The target is the low molecular weight phosphotyrosine protein phosphatase from a Bacteroidota bacterium.

Target sequence, numbered from its first residue: MKILFVCLGNICRSPIAETVFNQLLAEKGLTEHYEIDSAGLDNYHEGELADPRMRRHAELHGYNITHRSRPIKPSDFNHFDLILGMDPSNIRELLSRASEANRHKIKLLGDYCQQHTVDAIPDPYLGVDKDFEYVIELVEDACAGLLLEIESNGEHTRS

Starting nanobody, also numbered straight through from its first residue: EVQLVESGGGLVQTGGSLRLSCTASGSLANWQFLGWYRQVPGTQYELVAGINLKGELLYEDSVKGRFTISRDNAKNTLYLQMNSLKPEDTGMYYCAGRRINTVIRSWGQGTQVTVSS

Modelled complex:
């Protein structure tokens, strides 16, 4: 299964989503069954590590974000099986770039939350400590719900 | 399953103090991060104070200087000392955290804190 997490700049929300999902895969012994990456809708931060505040908050929770920002490429829409946007603006932009055949791959990550009901994983960039903590909380919940859905469909709907 | 059990909530006047306790199943060394979260009606959960395995602390800005998180490893218990309480501190307080090598948080049942003016 090939999954791409996407936000605007690829320095806050999508890098932590990638990192958390990889840790969840390792916990479940599923790492070799998945290819995980993240990308940005713009290229302003290309080559940069994640935002220092996002990295610091992630480290407090035992996560190490190592991803360097990259823009999404046209080939990503064919390569990845699932493309997760963080908010409705991300979804609109992804749909505008995707071919008809690839539109079904584009989903809102927050819809997979099991313990929260949210319209978006909010952008913490202009925020304070609590906004970065909230992003981590939502991403943990959404990633757990996403993996549960993928694995349940693989086990219950196919032999 | 892992268990977190909170106690120490109650009704207190503005300027008063409460001490919350959270007893964890098993050793505190098994927890990558433990914290106190609160929910004020109509709002999202927010981290009030947290401590990680290395002993690094995080406090929400509005509680700095008033609240102190601590732990007693012999009793597998996390504490929140809440001083100079304000009506804005009213809410349901939860002990929650992540065990080493997990993603899913474990949550207690919560303890109500009500601060009257």
């Amino acid at each position: 299964m090939k999954i791409l997490f996407v936000c605007l700049g690829n320095i806050c929300r999508s890098p932590i989503a990638e990192t958390v999902f990889n840790q969840l895969l390792a916990e479940k012994g599923l790492t070799e069954h998945y290819e995980i990456d993240s990308a940005g809708l713009d290229n302003y931060h290309e080559g940069e590590l994640a935002d220092p505040r996002m990295r610091r908050h992630a480290e407090l929770h035992g996560y190490n974000i190592t991803h360097r920002s990259r823009p999404i490429k046209p080939s990503d829409f064919n390569h990845f099986d699932l493309i997760l946007g963080m908010d409705p603006s991300n979804i609109r932009e992804l749909l505008s770039r995707a071919s008809e055949a690839n539109r079904h791959k584009i989903k809102l990550l927050g819809d997979y939350c099991q313990q929260h009901t949210v319209d978006a994983i909010p952008d913490p960039y202009l925020g304070v400590d609590k906004d970065f903590e909230y992003v981590i909380e939502l991403v943990e919940d959404a990633c757990a719900g996403l993996l549960l859905e993928i694995e349940s469909n693989g086990e219950h709907t196919r032999s | 399953e892992v268990q977190l059990v909170e106690s120490g909530g109650g009704l207190v006047q503005t300027g008063g103090s409460l001490r919350l306790s959270c007893t964890a199943s098993g050793s505190l060394a098994n927890w990558q991060f433990l914290g106190w979260y609160r929910q004020v009606p109509g709002t999202q959960y927010e981290l009030v104070a947290g401590i990680n395995l290395k002993g690094e602390l995080l406090y929400e800005d509005s509680v700095k200087g008033r609240f102190t998180i601590s732990r007693d490893n012999a009793k597998n218990t996390l504490y929140l000392q809440m001083n100079s309480l304000k009506p804005e501190d009213t809410g349901m307080y939860y002990c929650a955290g992540r065990r080493i090598n997990t993603v899913i948080r474990s949550w207690g049942q919560g303890t109500q804190v009500t601060v009257s003016s």

Every structure and every effect described here was computed, not measured: each verdict rests on how a structure prediction model scored the modelled interface.

The first candidate carried two replacements in CDR3, I104F and R105Y. In the starting design, I104 packed against the target's A144, while R105 lay along E137 and formed salt bridges with E137 and E140. The pair was predicted to destabilize the complex. F104 reached more of the target, touching L24, E27, K28 and A144, and Y105 hydrogen-bonded to H61 while packing on E140. The likely cost was charge, since tyrosine cannot replace arginine's salt bridges to two acids, but the two replacements were not separated. The starting design remained the working design.

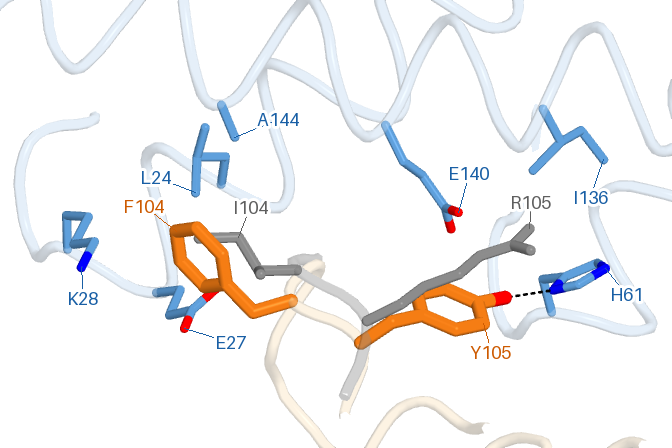
I104F and R105Y in close-up, with the old side chains in gray, the new ones in orange and target residues including L24, E27, H61, E140 and A144 in blue. Only one of the repeated predictions is pictured each time, with dashes for its possible hydrogen bonds; the text counts only contacts that most of the models share.

Next came R98I with V103H, also in CDR3. R98 was the busiest residue of the loop: its side chain hydrogen-bonded to the backbone of H61 and to Y63, packed on Y63, and formed a salt bridge with E140. V103 sat among V20, Q23, L24 and E140, and its backbone hydrogen-bonded to E27. By the model, this candidate was far less likely to bind. Neither new side chain could be placed with confidence, so there are no new contacts to interpret. Isoleucine has no charge to offer E140, which probably hurt, though the share owed to histidine is unknown.

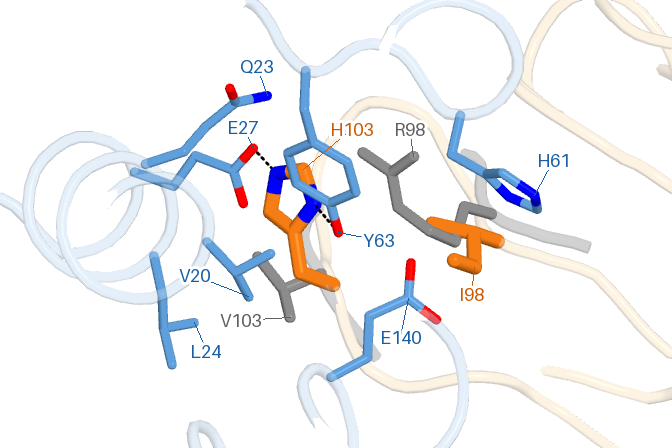
R98I and V103H beside the target's V20, Q23, L24, E27, H61, Y63 and E140.

The following candidate paired L58I in CDR2 with I104L in CDR3. L58 packed on the target's H57, L60 and E133; I104 still touched only A144. The model judged this version more likely to bind, and both replacements were carried into the working design. I58 kept L60 and E133 but let go of H57, while L104 touched Q115 as well as A144. Around them, the binder's F33 and N52 now packed on L60, and the backbone of R105 hydrogen-bonded to Q115. Both replacements merely reshape a greasy side chain, so a better fit is a reasonable guess, but the gain cannot be assigned to either one.

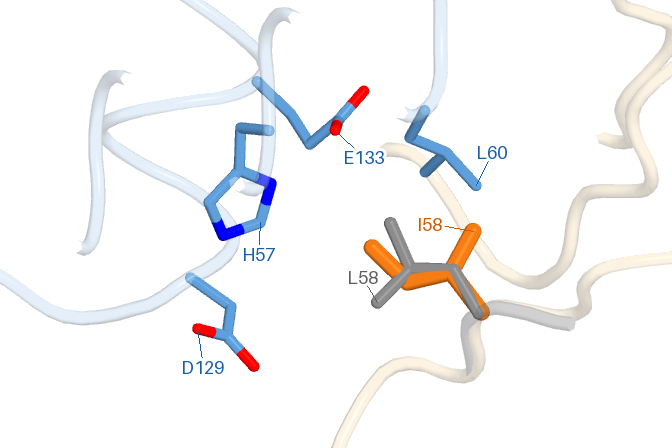
L58I in close-up, near the target's H57, L60, D129 and E133.

L28I was tried alone. L28 is in CDR1 and had no steady contact with the target. The replacement was nonetheless predicted to stabilize the complex, and it joined the working design. I28 did not touch the target either. Elsewhere, the backbone of T102 was again modelled with a hydrogen bond to Q23, and N52 no longer packed on L60. These contacts do not explain the gain; an indirect effect through the shape of the binder is possible but unproven.

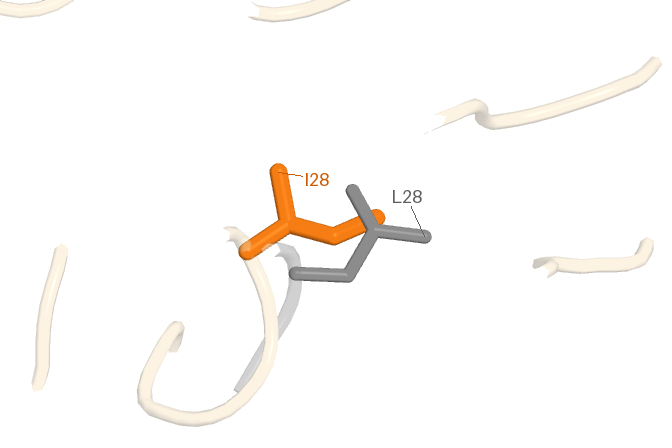
L28I in close-up, with no target residue near enough to be drawn.

I58V and T102G were then combined. I58 rested on L60 and E133, and T102 packed on E27 while its backbone hydrogen-bonded to Q23. The complex was predicted to be strongly destabilized. V58 kept L60 but lost E133; G102 kept the backbone bond to Q23 but no longer packed on E27, and V103 lost its own backbone bond to E27. Both new residues are smaller, so lost packing is the plain suspicion, with the blame undivided. The working design stood.

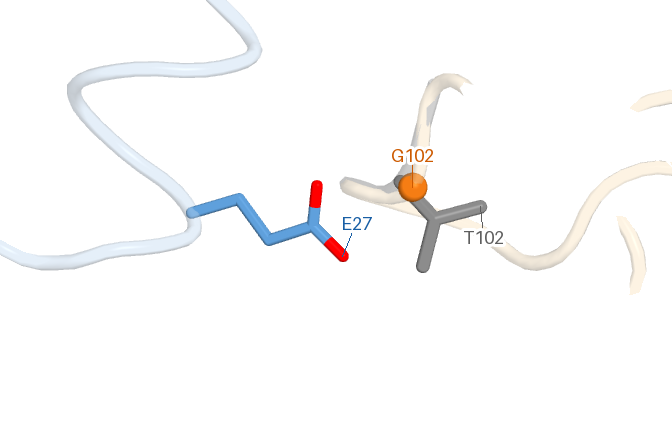
T102G in close-up, facing the target's E27.

I58A tested position 58 by itself, trimming the side chain that packed on L60 and E133. The model rated it less likely to bind than the working design. A58 still met L60 but not E133. Alanine's small methyl group probably covers too little of this patch.

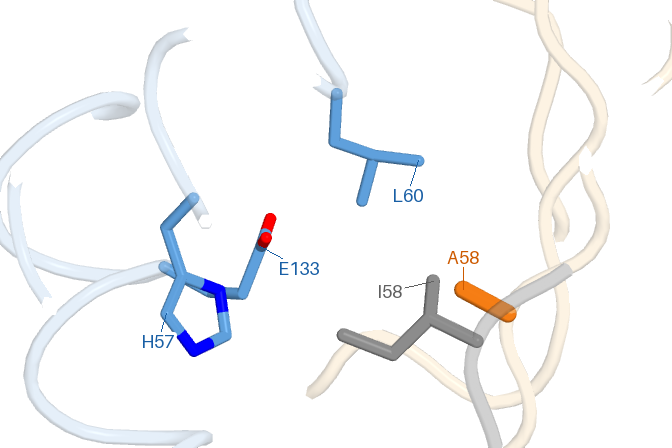
I58A in close-up, with the target's H57, L60 and E133.

T102I likewise stood alone, at the CDR3 residue that packed on E27 and held Q23 through its backbone. The prediction hardly moved: this candidate was about as likely to bind as the working design, which was kept. I102 still packed on E27, though the backbone bond to Q23 was gone. Keeping a side chain of some bulk against E27 may have offset that loss.

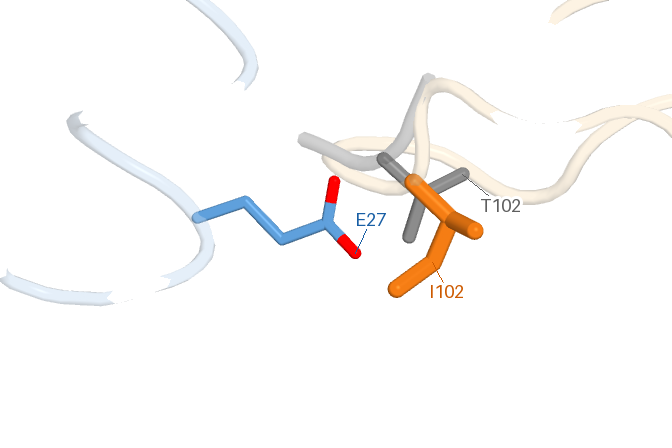
T102I in close-up, beside the target's E27.

Two CDR3 replacements followed together, T102S and L104R. T102 had the same contacts as before, and L104 packed on Q115 and A144. By the model, the pair was less likely to bind, and neither was adopted. S102 hydrogen-bonded to E27 but no longer packed on it, and R104 only grazed Q115. Serine lacks threonine's methyl group, so thinner packing on E27 may have contributed, though this candidate alone could not show which replacement mattered.

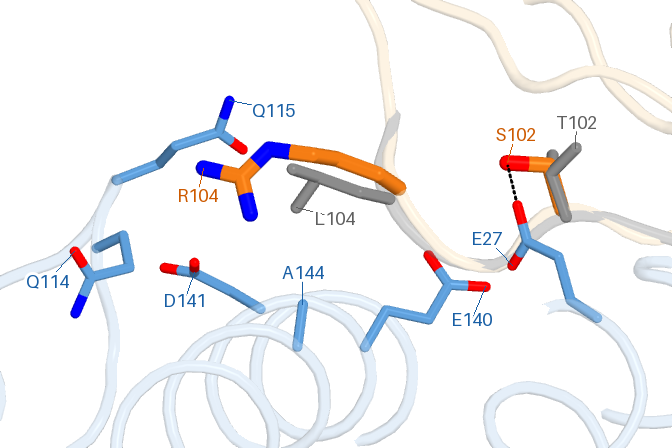
T102S and L104R among the target's E27, Q114, Q115, E140, D141 and A144.

F33T and R105Q joined a CDR1 change to a CDR3 change. F33 packed on H61. R105 hydrogen-bonded to Q115 through its backbone, packed on E137 and E140, and formed a salt bridge with E140. The combination was predicted to destabilize the complex severely. The model could not settle on a position for either new side chain, so any account is tentative. Still, the pair removed an aromatic ring next to H61 and a positive charge next to E140, and both losses would be expected to hurt.

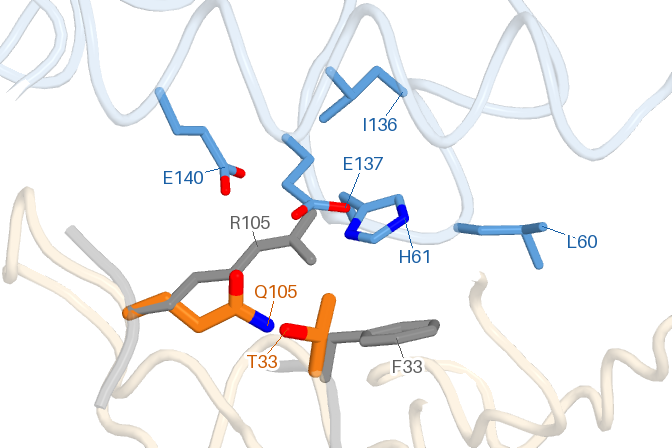
F33T and R105Q laid onto the earlier design's pose, near the target's L60, H61, I136, E137 and E140.

R98Y was combined with V103I. As before, R98 bridged to E140 and bonded to H61 and Y63, while V103 filled the space among V20, Q23, L24 and E140 and held E27 through its backbone. This candidate came out far less likely to bind, and the working design was unchanged. Y98 hydrogen-bonded to H61 and E140 and packed on H61. I103 kept all of valine's packing but lost the backbone bond to E27, and T102 lost its bond to Q23. Tyrosine can hydrogen-bond to E140 but brings no positive charge, a probable part of the loss.

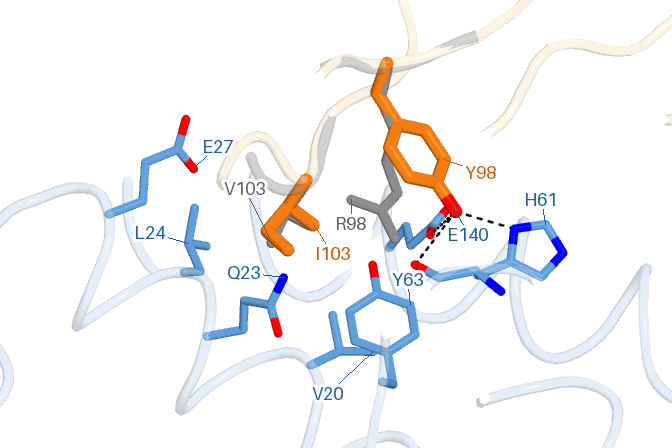
R98Y and V103I with the target's V20, Q23, L24, E27, H61, Y63 and E140.

I58H returned to CDR2, where I58 packed on L60 and E133. On its own it was predicted to destabilize the complex by a wide margin. H58 packed on L60 and D129 instead, and contacts elsewhere slipped: Q32 no longer packed on H61, R98 lost its bond to Y63, and L104 moved off Q115. A polar ring is probably a poor substitute for a compact greasy side chain against L60.

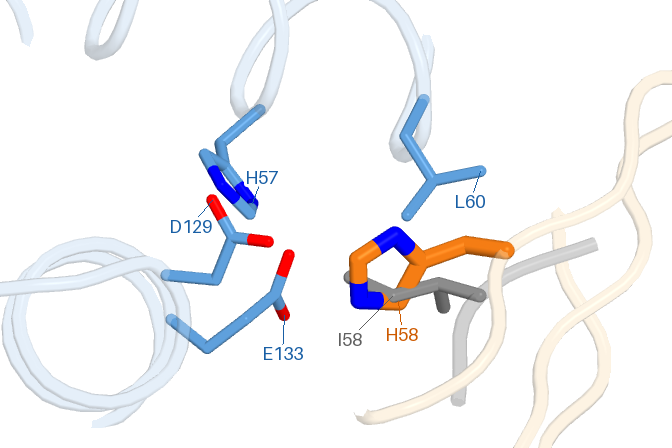
I58H in close-up, with the target's H57, L60, D129 and E133.

L104R was now tried without a partner, replacing the leucine that packed on Q115 and A144. The model saw essentially no difference in the likelihood of binding, and the working design kept its leucine. R104 only brushed Q115. The lost packing was evidently not critical in the model, perhaps because the acidic surroundings tolerate a positive charge. This also shifts suspicion for the earlier pair towards T102S, or towards the two acting together.

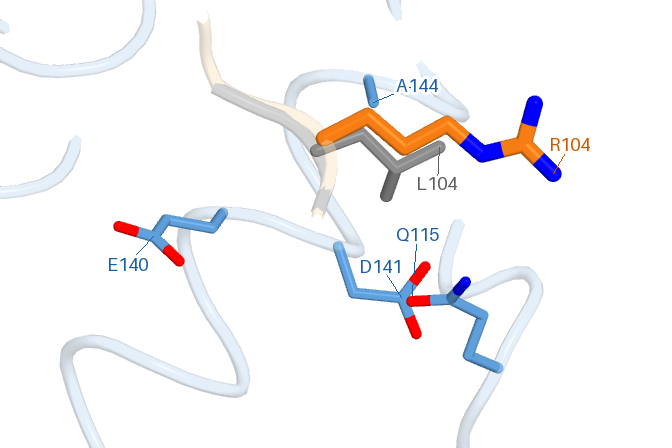
L104R in close-up, near the target's Q115, E140, D141 and A144.

R98Y reappeared, this time with L104F. R98 had its usual bonds to H61, Y63 and E140, and L104 its packing on Q115 and A144. The complex was again predicted to be greatly destabilized. Y98 bonded to and packed on H61 and E140, and F104 touched only A144. T102 exchanged its packing on E27 and its backbone bond to Q23 for a hydrogen bond to E27, while V103 gained Y63 and lost Q23. The missing charge at position 98 is again the likeliest common thread, though phenylalanine's share is not isolated.

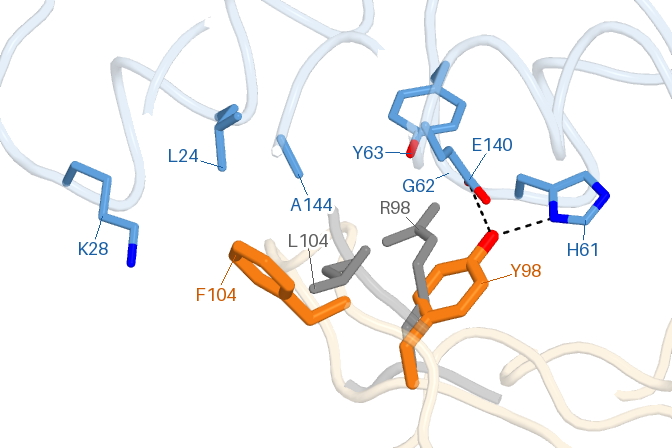
R98Y and L104F beside the target's L24, K28, H61, G62, Y63, E140 and A144.

R98T and V103L altered the same arginine and its valine neighbor, whose contacts were as described. The model made this candidate far less likely to bind. T98 scarcely reached E140. L103 packed on V20, L24 and E140 but lost Q23 and the backbone bond to E27, and T102 lost both its contacts. R105 gained a salt bridge with E137, which did not rescue the design. Threonine is short and uncharged, so it probably could not do arginine's work.

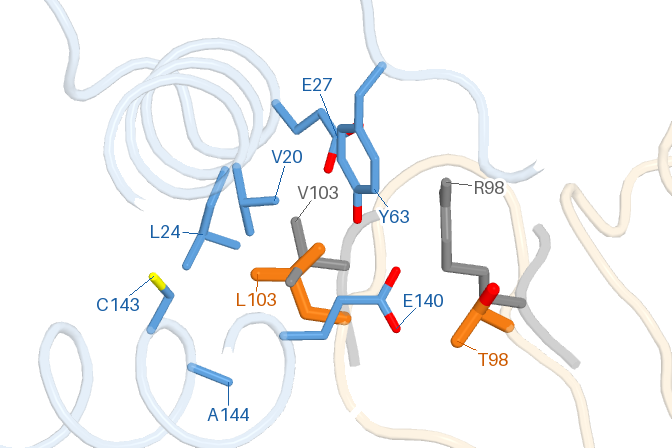
R98T and V103L with the target's V20, L24, E27, Y63, E140, C143 and A144.

Q32N changed a single CDR1 residue, one that packed on H61 and G62. It was predicted to destabilize the complex strongly, and the working design stood. N32 hydrogen-bonded to the backbone of H61 but lost the packing, while L104 and R105 both gave up contacts with Q115. Asparagine is shorter than glutamine, so it probably fills less of the space over H61 and G62.

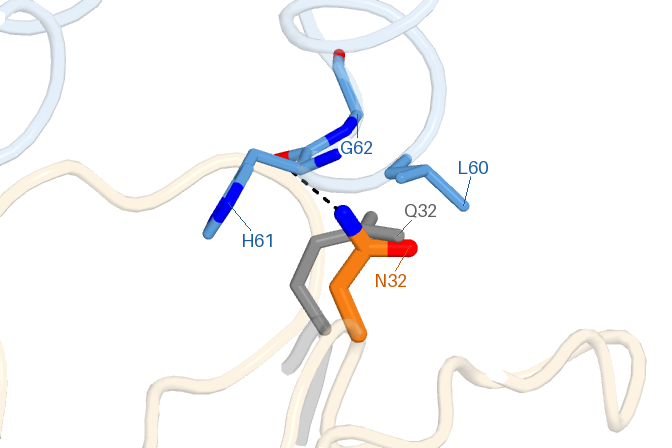
Q32N in close-up, facing the target's L60, H61 and G62.

The best design overall was therefore the one carrying L28I, L58I and I104L, which the model rates as far more likely to bind than the starting nanobody.

Final nanobody: EVQLVESGGGLVQTGGSLRLSCTASGSIANWQFLGWYRQVPGTQYELVAGINLKGELIYEDSVKGRFTISRDNAKNTLYLQMNSLKPEDTGMYYCAGRRINTVLRSWGQGTQVTVSS

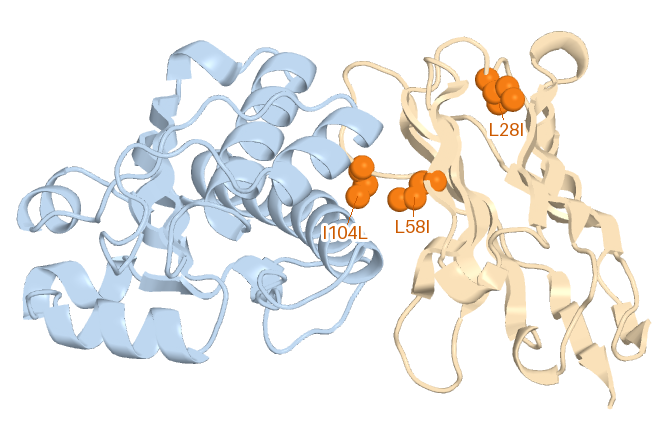
The whole final complex, target in pale blue and binder in pale orange, with the side chains that differ from the start shown as orange spheres.

For this target, the predictions favor a binder that brings positive charge to the acidic helix residues E137 and E140. Arginine is the choice at 98, where isoleucine, threonine and tyrosine all came with large losses, and at 105, where tyrosine and glutamine did no better; every one of those tests included a second replacement, so the evidence is strong but shared. Position 103 favors valine among V20, Q23, L24 and E140, with the same caveat. Position 58 wants a compact, branched, greasy side chain over L60 and E133: isoleucine served well, while alanine and especially histidine, each tested alone, did not. Glutamine at 32 is best left whole, and an aromatic at 33 looks wise beside H61, though its loss was tested only in company. At 102, threonine or isoleucine can pack on E27, while glycine and serine are doubtful. Position 104 is more forgiving, accepting leucine or arginine, but phenylalanine appeared only in losing pairs. Finally, L28I is a reminder that a residue away from the target can matter to the prediction even when its contacts offer no explanation.